Our target is a cupredoxin domain-containing protein from Halobacteria, and the sequence we use may cover just one domain of it. The site we are looking at is made mostly of loops, with a short stretch of helix and a little strand.

Here is the target: MYRREILQDICVGGGVAIGLSSAGCLGIGSSGAAFPDVDGTLIEMTDDNRFEPDRATIPAGETVVWRTVGYAPHTVTAYGEELPREAEYFASGNFMTEAAARRGASEGAGVLYQGEEYSHTFEVPGEYDYFCIPHEQAEMTGAIIIEPSAESGQGAHRANDR

And here is our starting design, a minibinder of 94 residues: QNPKDSKFIDYIDVYKKENGETKLIKKKVTNSFEEAEKFLKEVVEEYIKNDKEYQKELKEKLKEQKELDKPGGFSLGESKSGIIITFWPFPPPQ

The two are predicted to dock like this:
């Protein structure tokens, strides 16, 4: 989502604000329907062995998409002992535990090659720390901070789509 | 031994940990295990030559890696001089 998003377009640009037409770029708006497939926040995994951005804050119920953008392959792997209470584990390859993800990576399982993506939808507020298994000792780590949704009264619970 | 070096590309990263930070200081990307071994020999001579236990572990991991029939990969922990080595073979990104 974000586009860039989106919304706002804010031709606000303070300094360049054209007093007027405003630019319209309200990307905000920009595309309400435009993202049923894109879903939320993109995090890139780079040849410098980093998550970009390495920290993202989104509302509960939103989806994060990780994409390997360079030549180096990567994994997305949550630290299992640091999850918010009642949160579901997540890892590329859809492993159910950190130990399983670590064993799989040495055989190529869960590895995201250039252009490949992994996504996860976060329902439980809190901070989720995660890492790339091949590059953990190089501190390829990140965090997703999930804030409570403003519409917590909805009846339907959104499970991740494992 | 990799039956055909062109099937996998070896990604070798060398990091140095200083002052609480870990920085990439050298890397090699190659589809030749011989080139990977030569690169790591140079790293040992420049950064690790006084750490014989680390050298032995590296040699054992390289031997295991050469004999694998599947991708594999390894990471070594920090040497006495703060060096960390990762070796990770992957298919080409095509």
């Amino acid at each position: 989502m974000y586009r860039r998003e989106i919304l706002q377009d804010i031709c606000v640009g303070g300094g360049v604000a054209i007093g007027l037409s405003s630019a319209g770029c309200l990307g905000i708006g920009s595309s309400g329907a435009a993202f049923p497939d894109v879903d939320g926040t993109l995090i890139e995994m780079t040849d410098d062995n980093r998550f970009e951005p390495d920290r993202a804050t989104i509302p509960a119920g939103e989806t994060v998409v990780w994409r390997t953008v360079g030549y180096a392959p990567h994994t997305v792997t949550a630290y299992g002992e640091e999850l918010p209470r009642e949160a579901e584990y997540f890892a590329s390859g859809n492993f159910m535990t950190e130990a399983a993800a670590r064993r799989g990576a040495s055989e190529g399982a869960g590895v995201l090659y250039q252009g490949e993506e992994y996504s996860h939808t976060f329902e439980v507020p809190g901070e989720y720390d995660y890492f790339c298994i091949p590059h953990e000792q190089a501190e390829m780590t990140g965090a997703i901070i999930i804030e409570p949704s403003a519409e917590s009264g909805q009846g339907a619970h959104r499970a991740n789509d494992r | 031994q990799n039956p055909k070096d062109s099937k996998f590309i070896d990604y070798i990263d060398v990091y140095k940990k200083e002052n609480g930070e870990t920085k990439l200081i050298k890397k090699k990307v190659t589809n030749s295990f011989e080139e990977a071994e030569k690169f790591l020999k140079e790293v040992v001579e420049e950064y690790i030559k006084n750490d014989k236990e680390y050298q032995k572990e590296l040699k054992e991991k390289l031997k295991e890696q050469k004999e694998l029939d599947k991708p594999g990969g390894f990471s070594l922990g920090e040497s006495k001089s703060g060096i960390i080595i990762t070796f990770w073979p992957f298919p080409p990104p095509q």

At the outset, the binder's first strand sets Tyr11 against the target's Ala72 and Pro73, while Tyr15 hydrogen-bonds to target Asn49 and rests on Ala138. Binder Ser75 and Ile84 both meet target Gln137. Along the fourth strand, Trp88 covers the target's Ala105, Ser106 and Pro134, and Phe90 covers its Pro73, Val111, Tyr113 and Pro134.

All the structures and outcomes here are computed predictions, untested by experiment. Each variant makes one substitution in the best binder so far, which we call the reference, and is compared with it.

## Variant 1: S75Q

Variant S75Q is predicted to lower affinity. Ser75, on the binder's third strand, lies against target Gln137, and with glutamine there the binder can no longer be placed reliably. Both side chains are polar, so the extra length may be the difficulty. We keep serine.

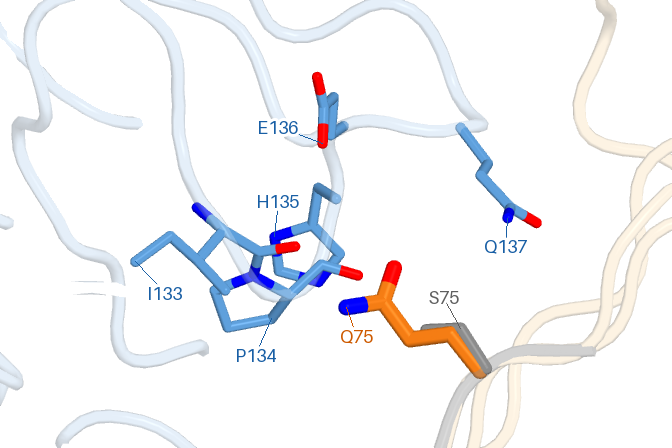
S75Q is laid onto the earlier pose beside target Ile133 to Gln137, with the old side chain gray, the new one orange and target residues blue. In every panel, a dashed line is a polar contact in that particular model; a bond that most other predictions lack is treated as absent in the text.

## Variant 2: Y11M

The prediction for Y11M places it below the reference. Tyrosine offers a flat ring to the target's Ala72 and Pro73, whereas methionine yields no dependable pose. Aromatic rings often stack well on proline, and a flexible chain may be a poor replacement even though it is hydrophobic. Tyrosine stays.

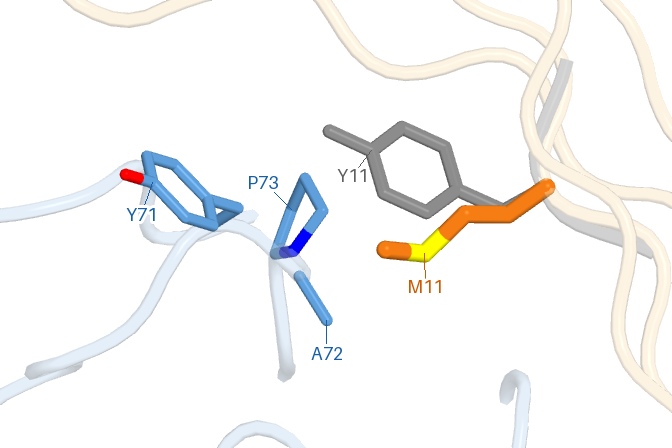
Y11M is overlaid on the earlier pose, with target Tyr71, Ala72 and Pro73.

## Variant 3: I84Q

Modelling I84Q suggests much poorer binding. Ile84, on the fourth strand, presses against target Gln137, and after the substitution the binder's position is uncertain. Isoleucine is nonpolar, and its branching near the backbone suits a strand. Glutamine gives up both properties, and either loss could matter, so we keep isoleucine.

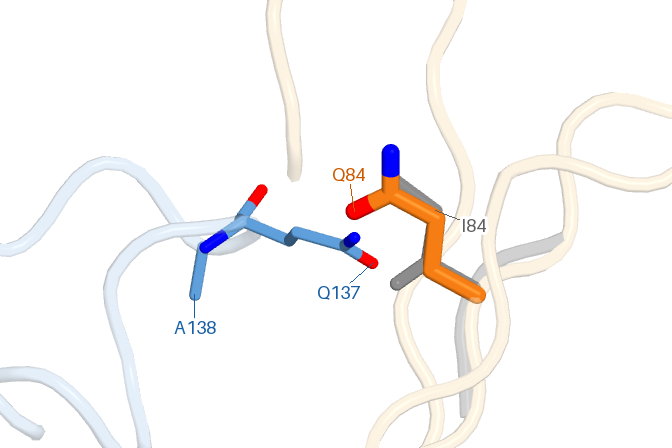
I84Q is set on the earlier pose, next to target Gln137 and Ala138.

## Variant 4: F90V

With F90V in place, predicted binding is stronger than for the reference. Phenylalanine reaches from the fourth strand to the target's Pro73, Val111, Tyr113 and Pro134, and valine keeps only Pro73 and Tyr113. The binder also moves, taking its Tyr11 off target Pro73.

So the contacts alone don't explain the gain. Perhaps a compact, strand-favoring side chain lets the binder settle more comfortably. We carry F90V forward.

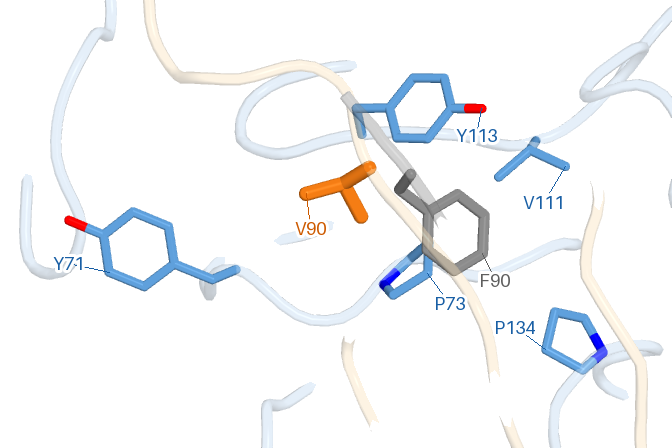
F90V is shown among target Tyr71, Pro73, Val111, Tyr113 and Pro134.

## Variant 5: V44E

Once V44E is made, the binder is expected to grip the target more loosely than the reference does. Position 44 is in the binder's first helix, and neither side chain has a lasting contact with the target, yet the pose changes. Putting a charge in place of a nonpolar group may disturb the binder's own packing. Valine stays.

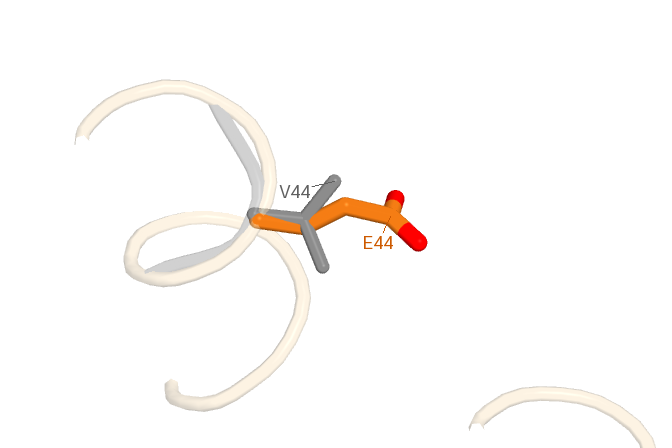
V44E is shown with the old binder laid onto the new pose and no target residue close enough to draw.

## Variant 6: K27R

Variant K27R is predicted to enhance affinity. On the second strand, lysine only grazes target Asp47, while arginine forms a hydrogen bond to its backbone. The binder readjusts, so that its Tyr11 regains target Pro73 and its Pro93 meets target Tyr71.

Notice that the charge stays the same. The benefit plausibly comes from arginine's reach and its broad hydrogen-bonding tip, together with the new packing. K27R joins F90V in the reference.

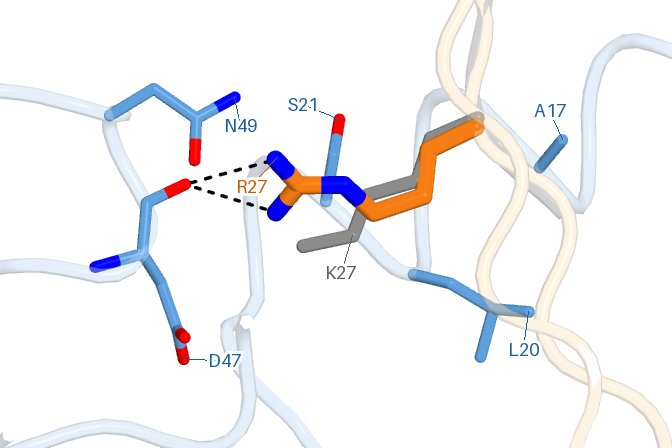
K27R appears with target Ala17, Leu20, Ser21, Asp47 and Asn49, the old binder overlaid on the new pose.

## Variant 7: S75Y

The calculation puts S75Y far below the reference. By now, binder Ser75 hydrogen-bonds to the backbone of target Pro134, and with tyrosine no trustworthy pose emerges. Tyrosine still has a hydroxyl, but carries it at the far end of a large ring. As with glutamine, size is the likely problem, and we keep serine.

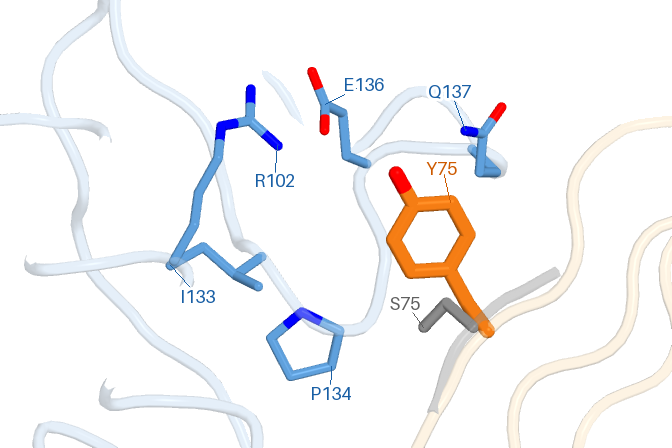
S75Y is laid onto the earlier pose, with target Arg102, Ile133, Pro134, Glu136 and Gln137.

## Variant 8: I84Q

Modelling I84Q on this newer reference again suggests much poorer binding. Ile84 still leans on target Gln137, and glutamine again leaves the complex without a clear arrangement. Having Val90 and Arg27 in the binder evidently doesn't make up for the loss, so isoleucine remains.

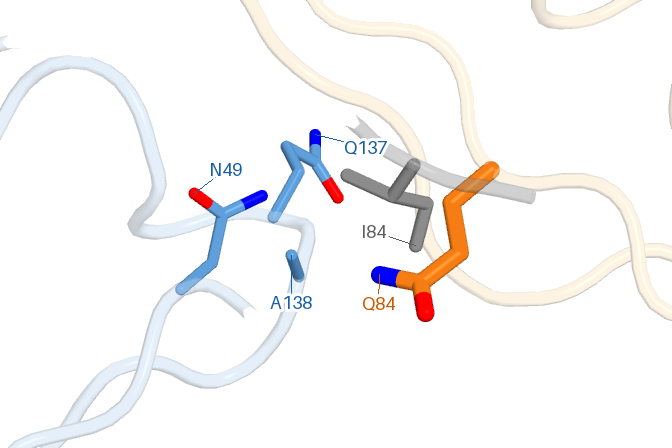
I84Q is shown beside target Asn49, Gln137 and Ala138.

## Variant 9: R27S

With R27S in place, computed binding is weaker than for the reference. Serine loses arginine's hydrogen bond to the backbone of target Asp47, presumably because it is too short. As the binder moves, its Tyr11 leaves target Pro73, and its Asp13 loses a hydrogen bond to target Asn49. This suggests that Arg27 also helps hold the first strand in position, and we retain it.

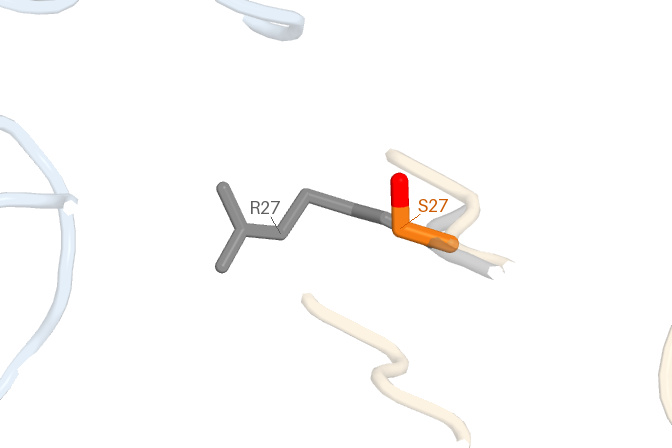
R27S is shown with the old binder on the new pose and no target residue within drawing range.

## Variant 10: W88I

Once W88I is made, the binder is expected to hold the target far more loosely. In the reference, Trp88 spans the target's Pro73, Ala105 and Pro134, and with isoleucine we get no reliable placement. Those partners come from separate stretches of the target chain, and bridging them probably takes a surface as broad as tryptophan's. Trp88 stays.

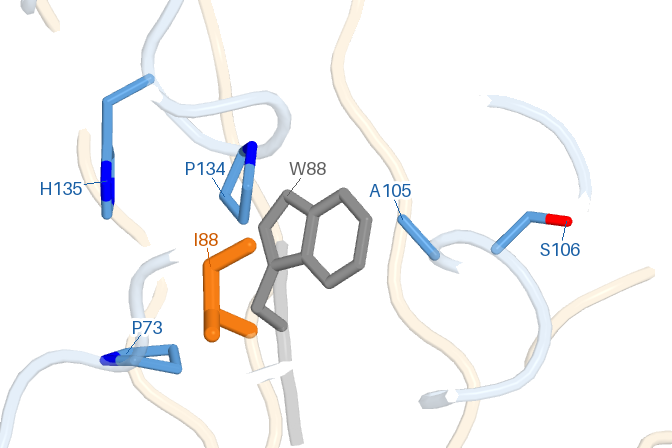
W88I is overlaid on the earlier pose, among target Pro73, Ala105, Ser106, Pro134 and His135.

## Variant 11: T86F

Variant T86F is predicted to lower affinity sharply. Thr86, on the fourth strand, just brushes the target's Pro134 and His135, and with phenylalanine the binding arrangement becomes uncertain. A light contact need not mean there is room to fill, and the ring may simply crowd this target loop. We keep threonine.

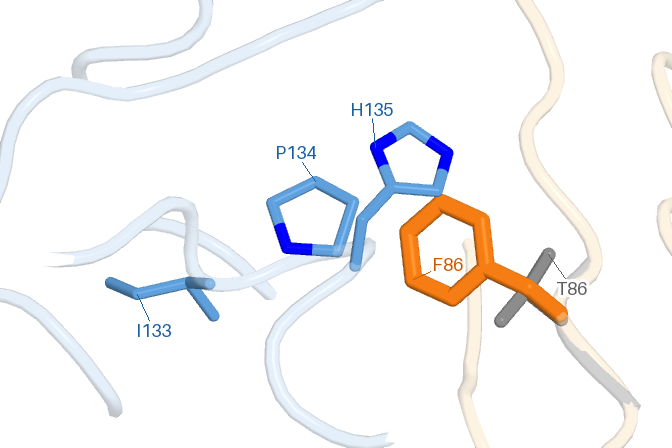
T86F is set on the earlier pose, beside target Ile133, Pro134 and His135.

## Variant 12: Y11F

The prediction for Y11F places it above the reference. Only a hydroxyl is removed, and although the pose adjusts, either ring lies against the target's Tyr71, Ala72 and Pro73. The unchanged partners don't tell us why this helps. One possibility is that this largely nonpolar patch suits the ring but offers little to the hydroxyl, which also fits the methionine result. Y11F is carried forward.

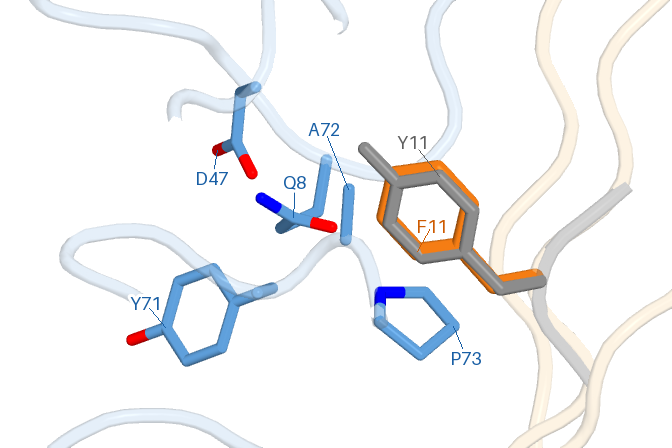
Y11F appears with target Gln8, Asp47, Tyr71, Ala72 and Pro73, the old binder laid onto the new pose.

## Variant 13: S75Q

Modelling S75Q on the current reference suggests far poorer binding. This time we have a pose to inspect. Serine's hydrogen bond to the backbone of target Pro134 gives way to bonds with the backbones of Ile133, Glu136 and Gln137, along with packing against Gln137.

That sounds attractive, but added contacts don't guarantee a better design. The binder moves, and accommodating the longer side chain may cost more than those bonds return. Serine stays.

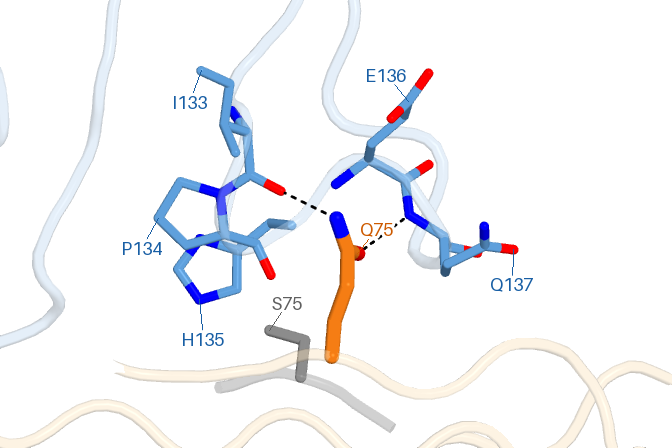
S75Q is shown against target Ile133, Pro134, His135, Glu136 and Gln137.

## Variant 14: Q65K

With Q65K in place, predicted binding is much weaker than for the reference. This position is in the binder's second helix, where neither glutamine nor lysine consistently touches the target. Even so, the pose changes, separating binder Trp88 from target Pro73 and binder Pro93 from target Tyr71. The effect appears indirect, and how the added charge might produce it is unclear. We keep glutamine.

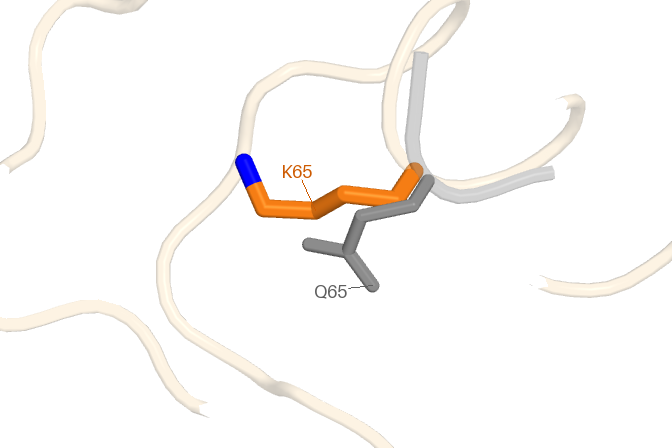
Q65K is shown with the old binder overlaid on the new pose and no target residue near enough to include.

## Variant 15: F39Y

Once F39Y is made, the modelled grip on the target is far looser. Neither ring, in the binder's first helix, makes a stable contact with the target. The binder repositions and its Lys17 gains a salt bridge to target Glu139, so the contacts don't account for the decline. The added hydroxyl might unsettle the binder's own fold. Phenylalanine stays.

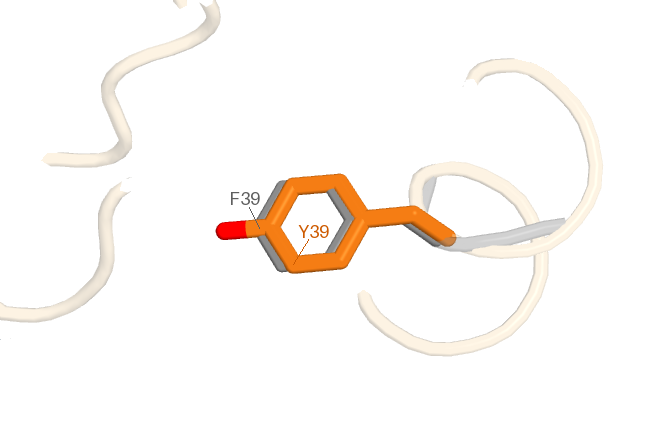
F39Y is shown with the old binder laid onto the new pose and no target residue close enough to appear.

## Variant 16: I84Q

Variant I84Q, now alongside binder Phe11, is again predicted to lower affinity greatly. Here glutamine does lie against target Gln137, as isoleucine does, but the binder shifts and Phe11 loses target Pro73. Touching the same partner seems not to be enough, and isoleucine's shape or nonpolar surface may help seat the whole binder. The reference stands.

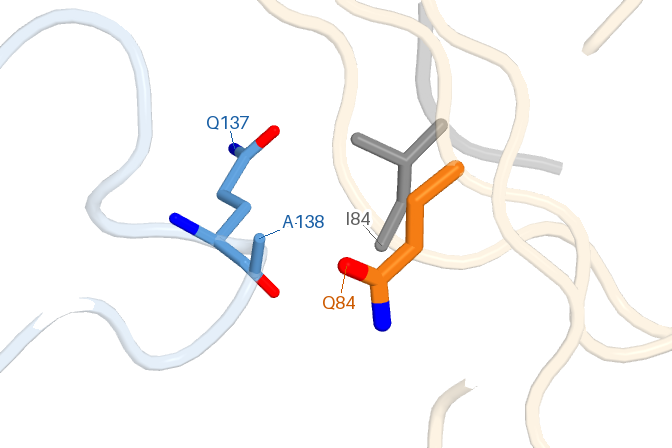
I84Q is shown next to target Gln137 and Ala138.

## The resulting design and what the target favors

The best design carries Y11F, K27R and F90V. Its predicted binding is far better than that of the start, and its interface is modelled with confidence.

Here is its sequence: QNPKDSKFIDFIDVYKKENGETKLIKRKVTNSFEEAEKFLKEVVEEYIKNDKEYQKELKEKLKEQKELDKPGGFSLGESKSGIIITFWPVPPPQ

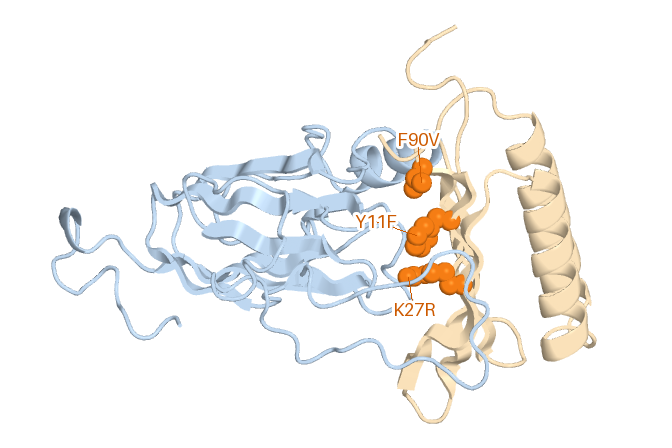
The whole final complex has the target in pale blue and the binder in pale orange, with side chains that differ from the start as orange spheres.

So what does this target want from a binder? The predictions favor nonpolar side chains of the appropriate size. Phenylalanine at binder position 11 covers the target's Tyr71, Ala72 and Pro73, and tryptophan at 88 bridges its Pro73, Ala105 and Pro134. Isoleucine at 84 rests on target Gln137, and a compact valine at 90 meets target Pro73 and Tyr113.

They also favor hydrogen bonds to the target's backbone, from a long arginine at binder position 27 to Asp47 and from a small serine at 75 to Pro134. Other contacts appear in the model without being tested by substitution: binder Asp13 and Tyr15 bond to target Asn49, binder Lys70 pairs with target Glu107, and binder Pro91 and Pro93 lie against target Tyr113 and Tyr71, respectively.

The predictions argue against adding bulk at binder positions 75 and 86, putting glutamine at 84, shortening 27 to serine, or giving up the rings at 11 and 88. They also advise care in the binder's helices, where added polarity or charge at 39, 44 and 65 weakens computed binding even without steady contact with the target.